Q: A tryptophan on one of the target's helices sits against framework and loop residues of this nanobody. The target is a bacterial ribonuclease P protein component.

Target sequence: MKTLILPKTLLLVKPWQYKKVYDQGKRVRGHNFTLIYLPNSTAGNKLGISIHGVRQAVCRNRIKRIIREFFRQHRDFIEPFSDVVVAVRPGFVPNSPQEVEAAVSALLARRKWAGKETDSGAVAMKVS

Starting nanobody: EVQLVESGGRLVRTGGSLRLSCAASGFTFSEYYMGWFRQAPGKEREVVAAISSRANMAWHADSVKGRFTISRDNAKNTVYLQMNSLKPEDTAVYYCAAEGANLYDDNDEIYWGQGTQVTVSS

Co-folded model of the target and the binder:
Amino acid sequence: MKTLILPKTLLLVKPWQYKKVYDQGKRVRGHNFTLIYLPNSTAGNKLGISIHGVRQAVCRNRIKRIIREFFRQHRDFIEPFSDVVVAVRPGFVPNSPQEVEAAVSALLARRKWAGKETDSGAVAMKVS
Amino acid sequence: EVQLVESGGRLVRTGGSLRLSCAASGFTFSEYYMGWFRQAPGKEREVVAAISSRANMAWHADSVKGRFTISRDNAKNTVYLQMNSLKPEDTAVYYCAAEGANLYDDNDEIYWGQGTQVTVSS
Repeated sequence: MKTLILPKTLLLVKPWQYKKVYDQGKRVRGHNFTLIYLPNSTAGNKLGISIHGVRQAVCRNRIKRIIREFFRQHRDFIEPFSDVVVAVRPGFVPNSPQEVEAAVSALLARRKWAGKETDSGAVAMKVS
Repeated sequence: EVQLVESGGRLVRTGGSLRLSCAASGFTFSEYYMGWFRQAPGKEREVVAAISSRANMAWHADSVKGRFTISRDNAKNTVYLQMNSLKPEDTAVYYCAAEGANLYDDNDEIYWGQGTQVTVSS
């Protein structure tokens, strides 16, 4: 199996890139993390990671590595292609990229489908 | 015109397996999130599984995780639900649903199929 390479051009590295996303992006809030995303004009998503309230550098670096590996495996997870900041709060401590995938998938599924489960034409059985 | 046509629903015994299909037309399938919902008699419709437009991410409700698997074939404009280890509580009408994948477009209409009945006997 070929390992996907994550080029540094797919990372947000400059403070002004983060500021633009924070200022103009849409937010989807999870339990201990938030996705902030702003459409870009490039050929792919770009990842930024912002970690809040985690004082130990070893812990922060571990969280960053795991989130980057998730992104390496799931580069197209936001549509349209966007600059994406994963804003992490205390308590978001994934142990694998699969845990990040599960959290992100649940958040995005809940965002798109929450409150849209019912259609008047499709709920005839409920009207009893 | 958008059409979603489910097929594959039938009566099966507890512990059995079934594969549902949903054929889609009238939109660019590869630009849509697809999902499966179900509605049991006397209950509200609930989302069972969802899959991203590029099939690179899938989500399953806790009640079916490990037993059901959503998948899609963008070349065939079809989404599937493989259902294994079926239980009587899985008895429901299963609906295919589609919604545009663009997270920045707030005009998010959901398109629905007509449903296919799955009945799991003890």

How do they meet?

A: Numbering each chain sequentially, that is target Trp113. Nearby, the binder's CDR2 lies along target helices, while CDR3 reaches target Tyr37, Glu79 and Lys112. All structures and binding changes here are computational predictions, not observations.

Q: The start is our first working design. Binder Met34 and Ala98 both graze target Trp113. Is p.Met34Phe/p.Ala98Trp favourable for binding?

A: No, it is predicted to be highly unfavourable. No reliable binding pose emerges. The added bulk may disturb the nanobody's core, but neither substitution is tested alone.

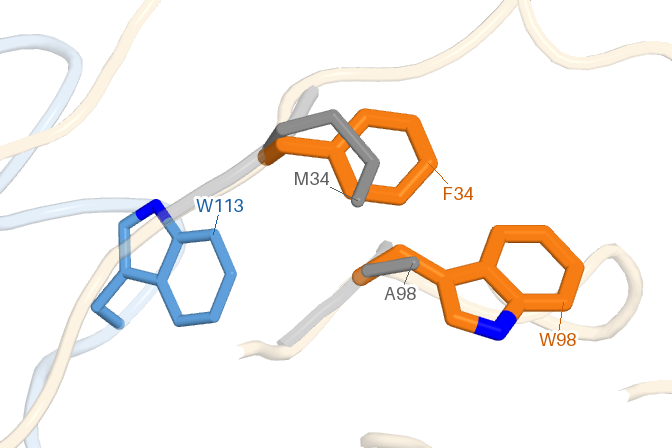
Substitutions p.Met34Phe/p.Ala98Trp overlaid on the earlier pose near target Trp113, with old side chains gray, new ones orange and target residues blue. These views use one predicted model apiece and draw its polar contacts as dashes; only those that persist from model to model count as bonds in the text.

Q: Binder Asp105 has no lasting target contact. Before I order p.Asp105Tyr, does it hurt binding?

A: No, it is predicted to help, and this becomes the working design. Tyr105 brushes target Pro39 and Pro80, and the pose shifts, bringing binder Ala55 against target His74 and Phe77, and binder Met57 against Phe70. The benefit may come from that repositioning.

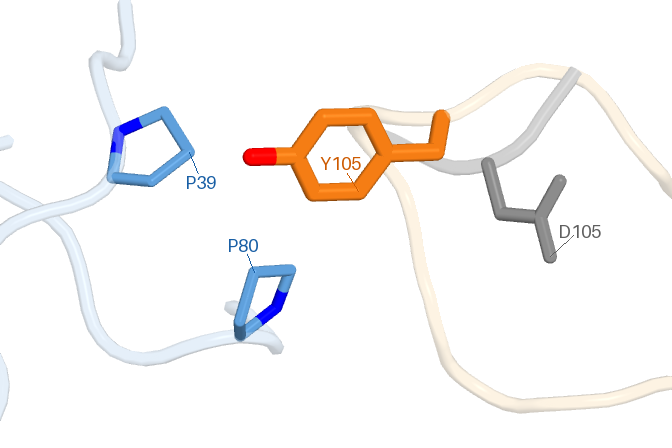
Substitution p.Asp105Tyr beside target Pro39 and Pro80.

Q: Binder Tyr104 hydrogen-bonds to target Gln24 and Lys26 and rests on Tyr37, Leu38 and Pro39; binder Glu109 has no steady partner. What does p.Tyr104Trp/p.Glu109Tyr do to affinity?

A: It sharply lowers predicted affinity. The binder cannot be placed with confidence. Tryptophan may be too large for the tyrosine's site, though the other substitution could contribute.

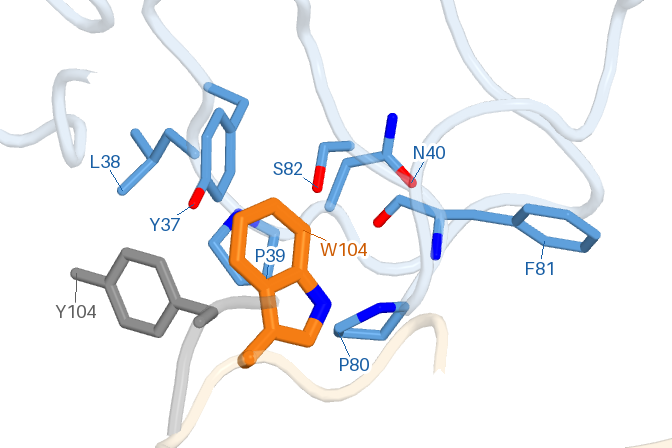
Substitution p.Tyr104Trp overlaid on the earlier pose near target Tyr37, Pro39 and Pro80.

Q: Binder Ala55 contacts target His74 and Phe77. Would p.Ala55Ser be worth keeping?

A: Not especially; computed binding barely changes, so alanine stays. Serine retains the backbone hydrogen bond to target His74 and leans on Asp76, suggesting either small residue fits.

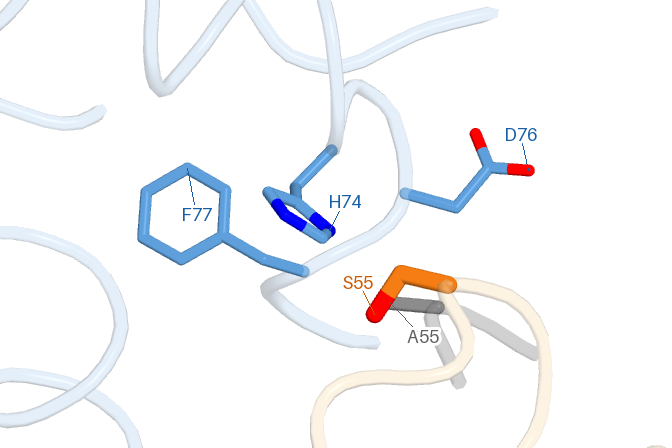
Substitution p.Ala55Ser with target His74, Asp76 and Phe77.

Q: Binder Tyr33 touches target Trp113, Met57 the patch around target Phe70 and Val104, Ala101 target Glu79, and Tyr104 the target strands. Is p.Tyr33Phe/p.Met57Leu/p.Ala101Gly/p.Tyr104Leu stronger than the working design?

A: No, it is predicted to be weaker. Phe33 and Leu57 still pack against the target, but Gly101 hardly does, and Leu104 moves to target Pro39 and Pro80 without the tyrosine's hydrogen bonds. That loss is one plausible cause.

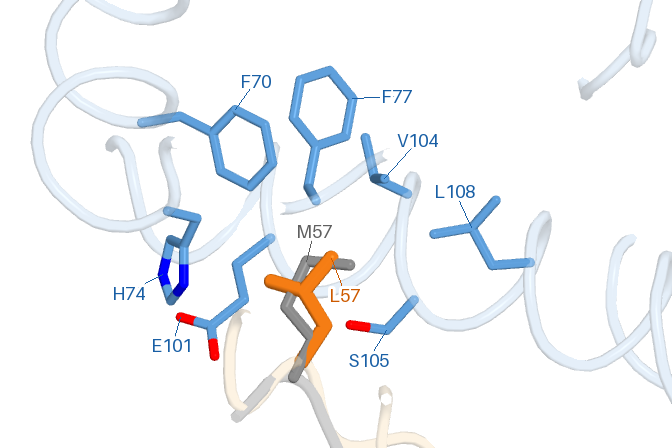
Substitution p.Met57Leu among target Phe70, His74, Phe77 and Val104.

Q: Binder Gly35 skims target Trp113, and binder Trp59 covers target Ser105, Ala106 and Ala109. Would you expect p.Gly35Phe/p.Trp59Ile to destabilise the complex?

A: Yes, severe destabilisation is expected. There is no dependable pose to inspect. Isoleucine may cover the helix poorly, or phenylalanine may not fit in glycine's place.

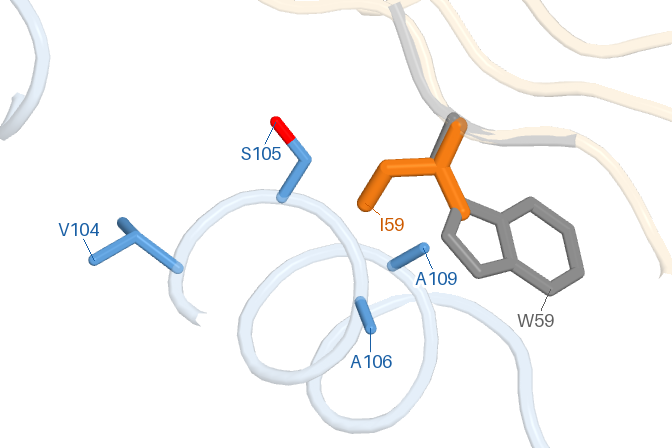
Substitution p.Trp59Ile overlaid on the earlier pose near target Ser105, Ala106 and Ala109.

Q: Binder Tyr105 brushes the target prolines, and binder Asp106 forms salt bridges with target Lys26 and Arg111. Is p.Tyr105Phe/p.Asp106Thr a favourable change?

A: No, the prediction is strongly unfavourable. The pose becomes uncertain. Losing the charge pairing could explain this, but the missing tyrosine hydroxyl cannot be excluded.

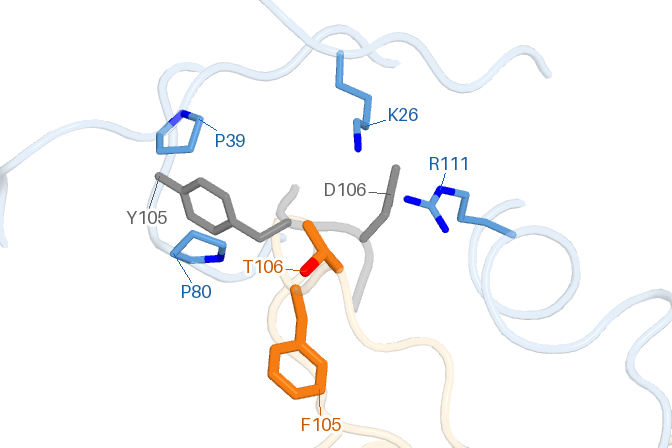
Substitutions p.Tyr105Phe/p.Asp106Thr overlaid on the earlier pose near target Lys26, Pro39, Pro80 and Arg111.

Q: Binder Ala55 meets target His74, Glu99 pairs with target Lys112 and Lys116, Asn102 touches target Pro80 and Lys112, and Asp108 grazes target Lys116. Does p.Ala55Ser/p.Glu99Gln/p.Asn102Asp/p.Asp108Gly hurt binding?

A: No, modelled binding improves, and all four enter the working design. Gln99 loses the salt bridges but keeps a hydrogen bond to target Trp113. The Gly108 backbone bonds to target Lys116, and binder Tyr105 settles onto the prolines. Glycine's flexibility may help seat the loop, although no single substitution can be credited.

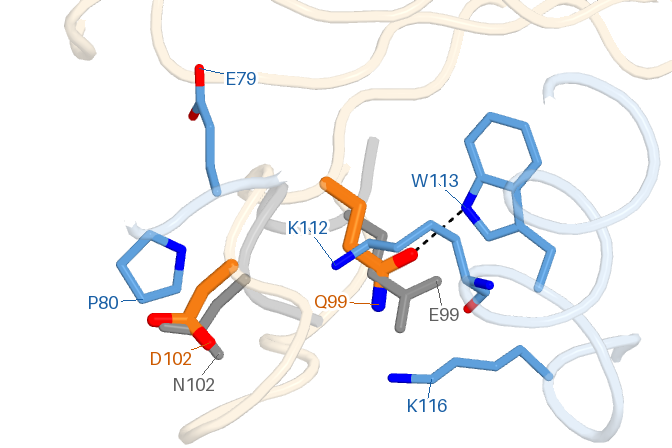
Substitutions p.Glu99Gln/p.Asn102Asp with target Pro80, Lys112, Trp113 and Lys116.

Q: Binder Gly35 lies just within reach of target Trp113. What does p.Gly35Asn alone do to affinity?

A: Predicted affinity falls steeply. No convincing pose remains. Together with the phenylalanine variant, this suggests there is little room for a side chain here.

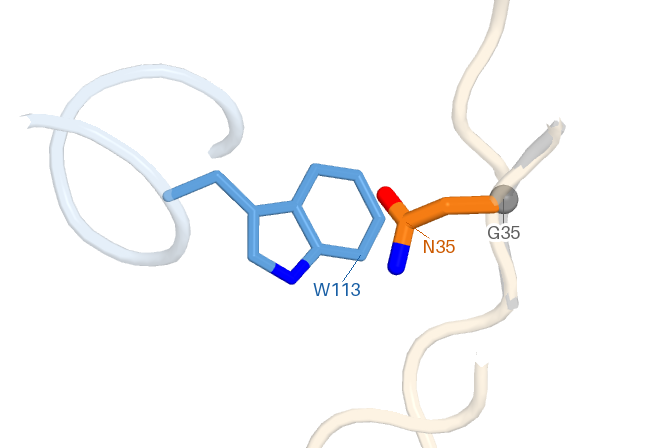
Substitution p.Gly35Asn overlaid on the earlier pose beside target Trp113.

Q: Binder Asn56 grazes target Glu101, while binder Gln99 lies against target Lys112 and Trp113. Would p.Asn56Pro/p.Gln99Arg be worth adopting?

A: Yes, predicted binding improves greatly, and both join the working design. Arg99 keeps that packing, bonds to the backbone of target Lys112 and forms a salt bridge with Asp119. Pro56 only brushes target His74, but binder Ser55 and Ala58 gain hydrogen bonds to target His74 and Ser105, respectively. Arginine's reach, a stiffer CDR2, or both may be responsible.

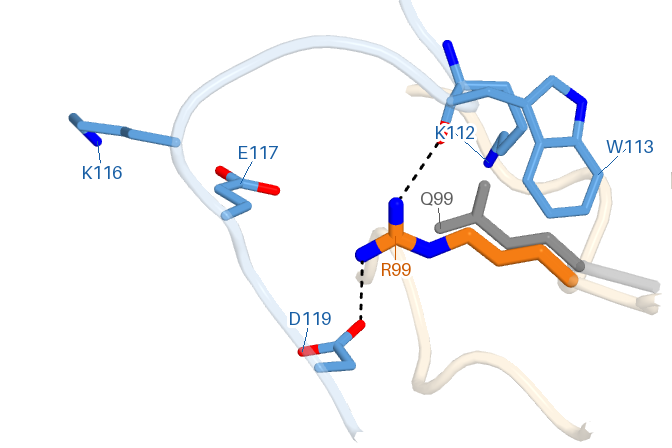
Substitution p.Gln99Arg with target Lys112, Trp113 and Asp119.

Q: Binder Tyr33, Asp102, Leu103 and Asn107 all contact target Lys112, and the leucine also nestles against target Tyr37 and Ile78. Is p.Tyr33Asp/p.Asp102Trp/p.Leu103Gly/p.Asn107Ser a stronger binder?

A: No, it is predicted to be far weaker. Asp33 pairs with target Lys112 and Trp102 meets target Pro80, but Gly103 keeps only its backbone bond to target Glu79, and Ser107 disengages. The pose shifts and binder Tyr104 loses its hydrogen bonds, suggesting CDR3 has lost its anchoring.

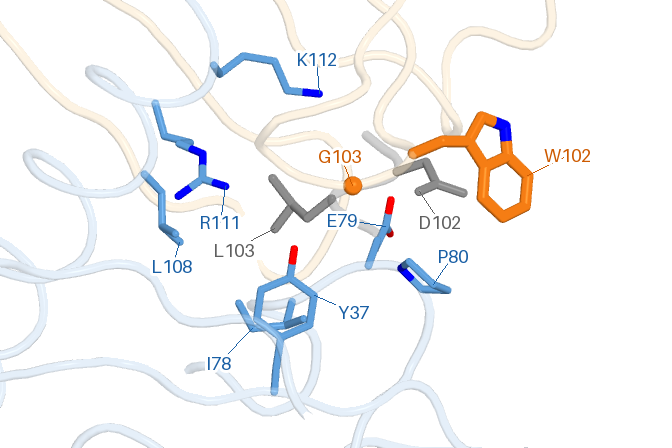
Substitutions p.Asp102Trp/p.Leu103Gly with target Tyr37, Ile78, Pro80 and Lys112.

Q: Binder Arg54 and Arg99 pair with target Glu79 and Asp119, respectively; binder Ser55 bonds to target His74, and binder Gly108 now lacks a steady contact. Would p.Arg54Tyr/p.Ser55Thr/p.Arg99Asn/p.Gly108Asn destabilise the complex?

A: No, computed stability stays about the same, and the working design stands. Both salt bridges go, but Tyr54 and Thr55 engage target Asp76, Asn99 still holds target Lys112 and Trp113, and Asn108 bonds to target Lys116. Gains may offset losses, so neither arginine appears indispensable.

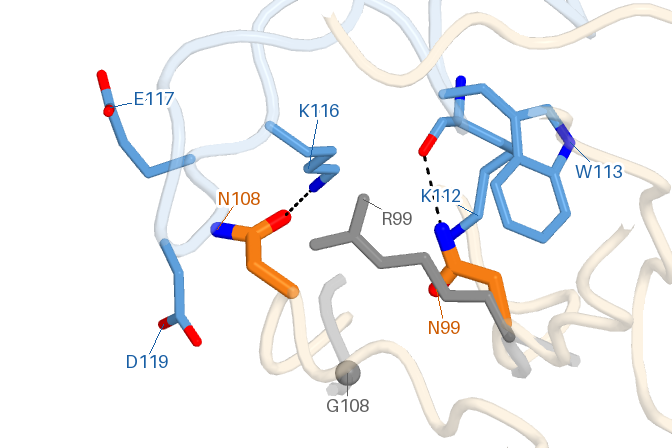
Substitutions p.Arg99Asn/p.Gly108Asn with target Lys112, Trp113, Lys116 and Asp119.

Q: Binder Ala98 skims target Trp113, Gly100 and Asn107 bond to target Lys112, and Leu103 sits against target Tyr37, Ile78 and Lys112. Is p.Ala98Arg/p.Gly100Asn/p.Leu103Val/p.Asn107Ser favourable?

A: No, predicted binding is much worse. Arg98 and Asn100 preserve the old contacts, but Val103 no longer reaches target Arg111 or Lys112, and Ser107 loses its bonds to both. The shorter side chains may loosen the grip on that helix.

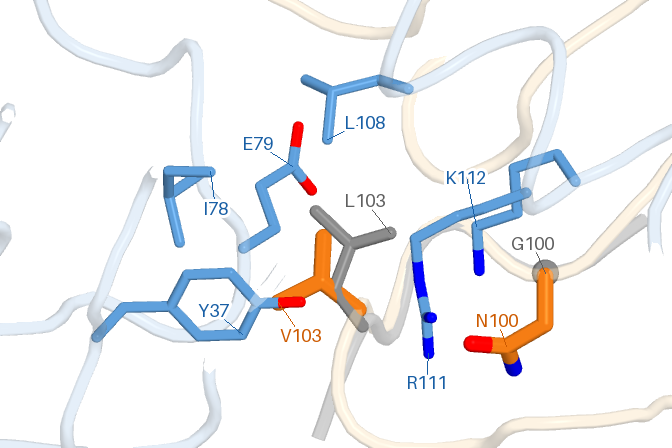
Substitutions p.Gly100Asn/p.Leu103Val with target Tyr37, Ile78, Arg111 and Lys112.

Q: Binder Ser55 hydrogen-bonds to target His74 and touches Asp76. Before I order p.Ser55Thr, does binding suffer?

A: No, it is essentially neutral in the prediction, and serine stays. Threonine makes only glancing contacts from target Gln73 to Phe77, so the serine's hydrogen bond probably contributes little.

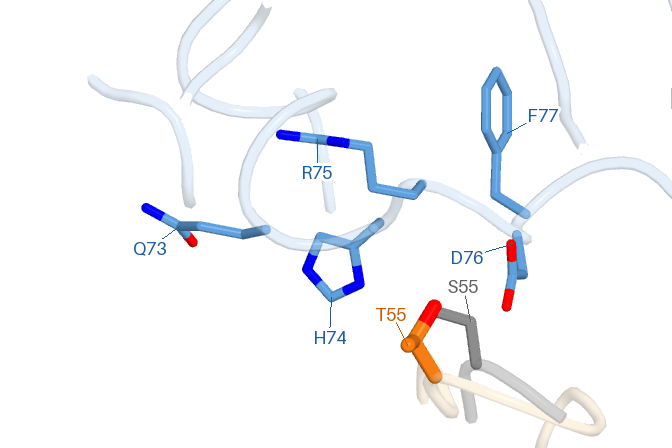
Substitution p.Ser55Thr beside target Gln73 through Phe77.

Q: Binder Asp102 bonds to target Lys112, while binder Leu103, Tyr104 and Tyr105 cover the target around Tyr37, Pro39 and Pro80. What does p.Asp102Arg/p.Leu103Ile/p.Tyr104Leu/p.Tyr105Asp do to affinity?

A: It greatly lowers modelled affinity. The pose shifts; Arg102 and Ile103 remain engaged, but Leu104 has no steady contact and Asp105 merely grazes target Lys112. Removing both aromatic rings plausibly costs much of the packing.

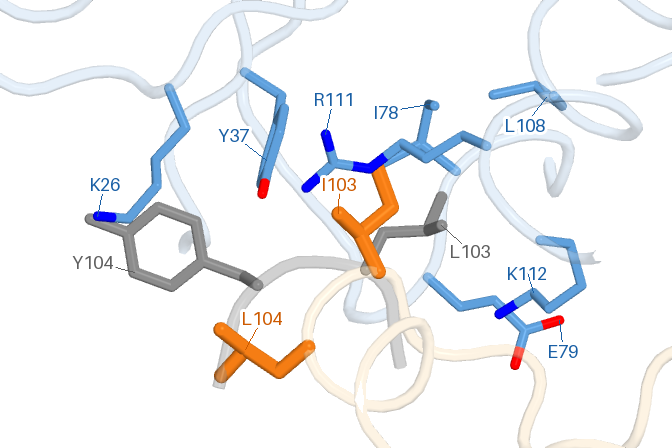
Substitutions p.Leu103Ile/p.Tyr104Leu with target Lys26, Tyr37, Ile78 and Lys112.

Q: Which variant ranks best overall?

A: The one carrying p.Ala55Ser/p.Asn56Pro/p.Glu99Arg/p.Asn102Asp/p.Asp105Tyr/p.Asp108Gly. It has a confidently modelled interface and is predicted to bind far better than the start.

Its sequence: EVQLVESGGRLVRTGGSLRLSCAASGFTFSEYYMGWFRQAPGKEREVVAAISSRSPMAWHADSVKGRFTISRDNAKNTVYLQMNSLKPEDTAVYYCAARGADLYYDNGEIYWGQGTQVTVSS

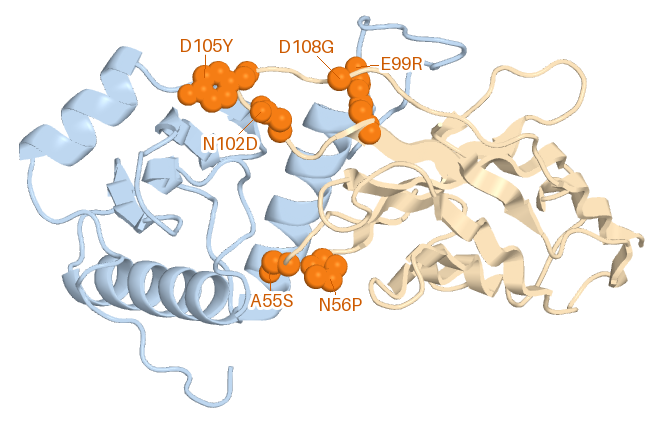
The final complex, with the target pale blue, the binder pale orange and side chains differing from the start as orange spheres.

Q: What does this target want from a binder?

A: The predictions favour a hydrophobic and aromatic CDR3 stretch: Leu103 against target Tyr37 and Ile78, Tyr104 bonding to target Gln24 and Lys26, and Tyr105 over target Pro39 and Pro80. Only that last tyrosine shows a benefit as a single substitution.

Around target Arg111, Lys112 and Trp113, they favour hydrogen-bonding partners such as binder Asn107 and Arg99, with asparagine tolerated at 99 in one combination. In CDR2, the best design keeps flexible, hydrophobic Met57 against target Phe70 and Phe77, and broad Trp59 over the helix at target Ser105. It carries Pro56, while position 55 accepts alanine, serine or threonine.

The predictions argue against enlarging binder Gly35. Judging from combined substitutions only, they also discourage bulk at binder position 98, shortening Leu103 or Asn107, and replacing Trp59, Tyr104 or Asp106.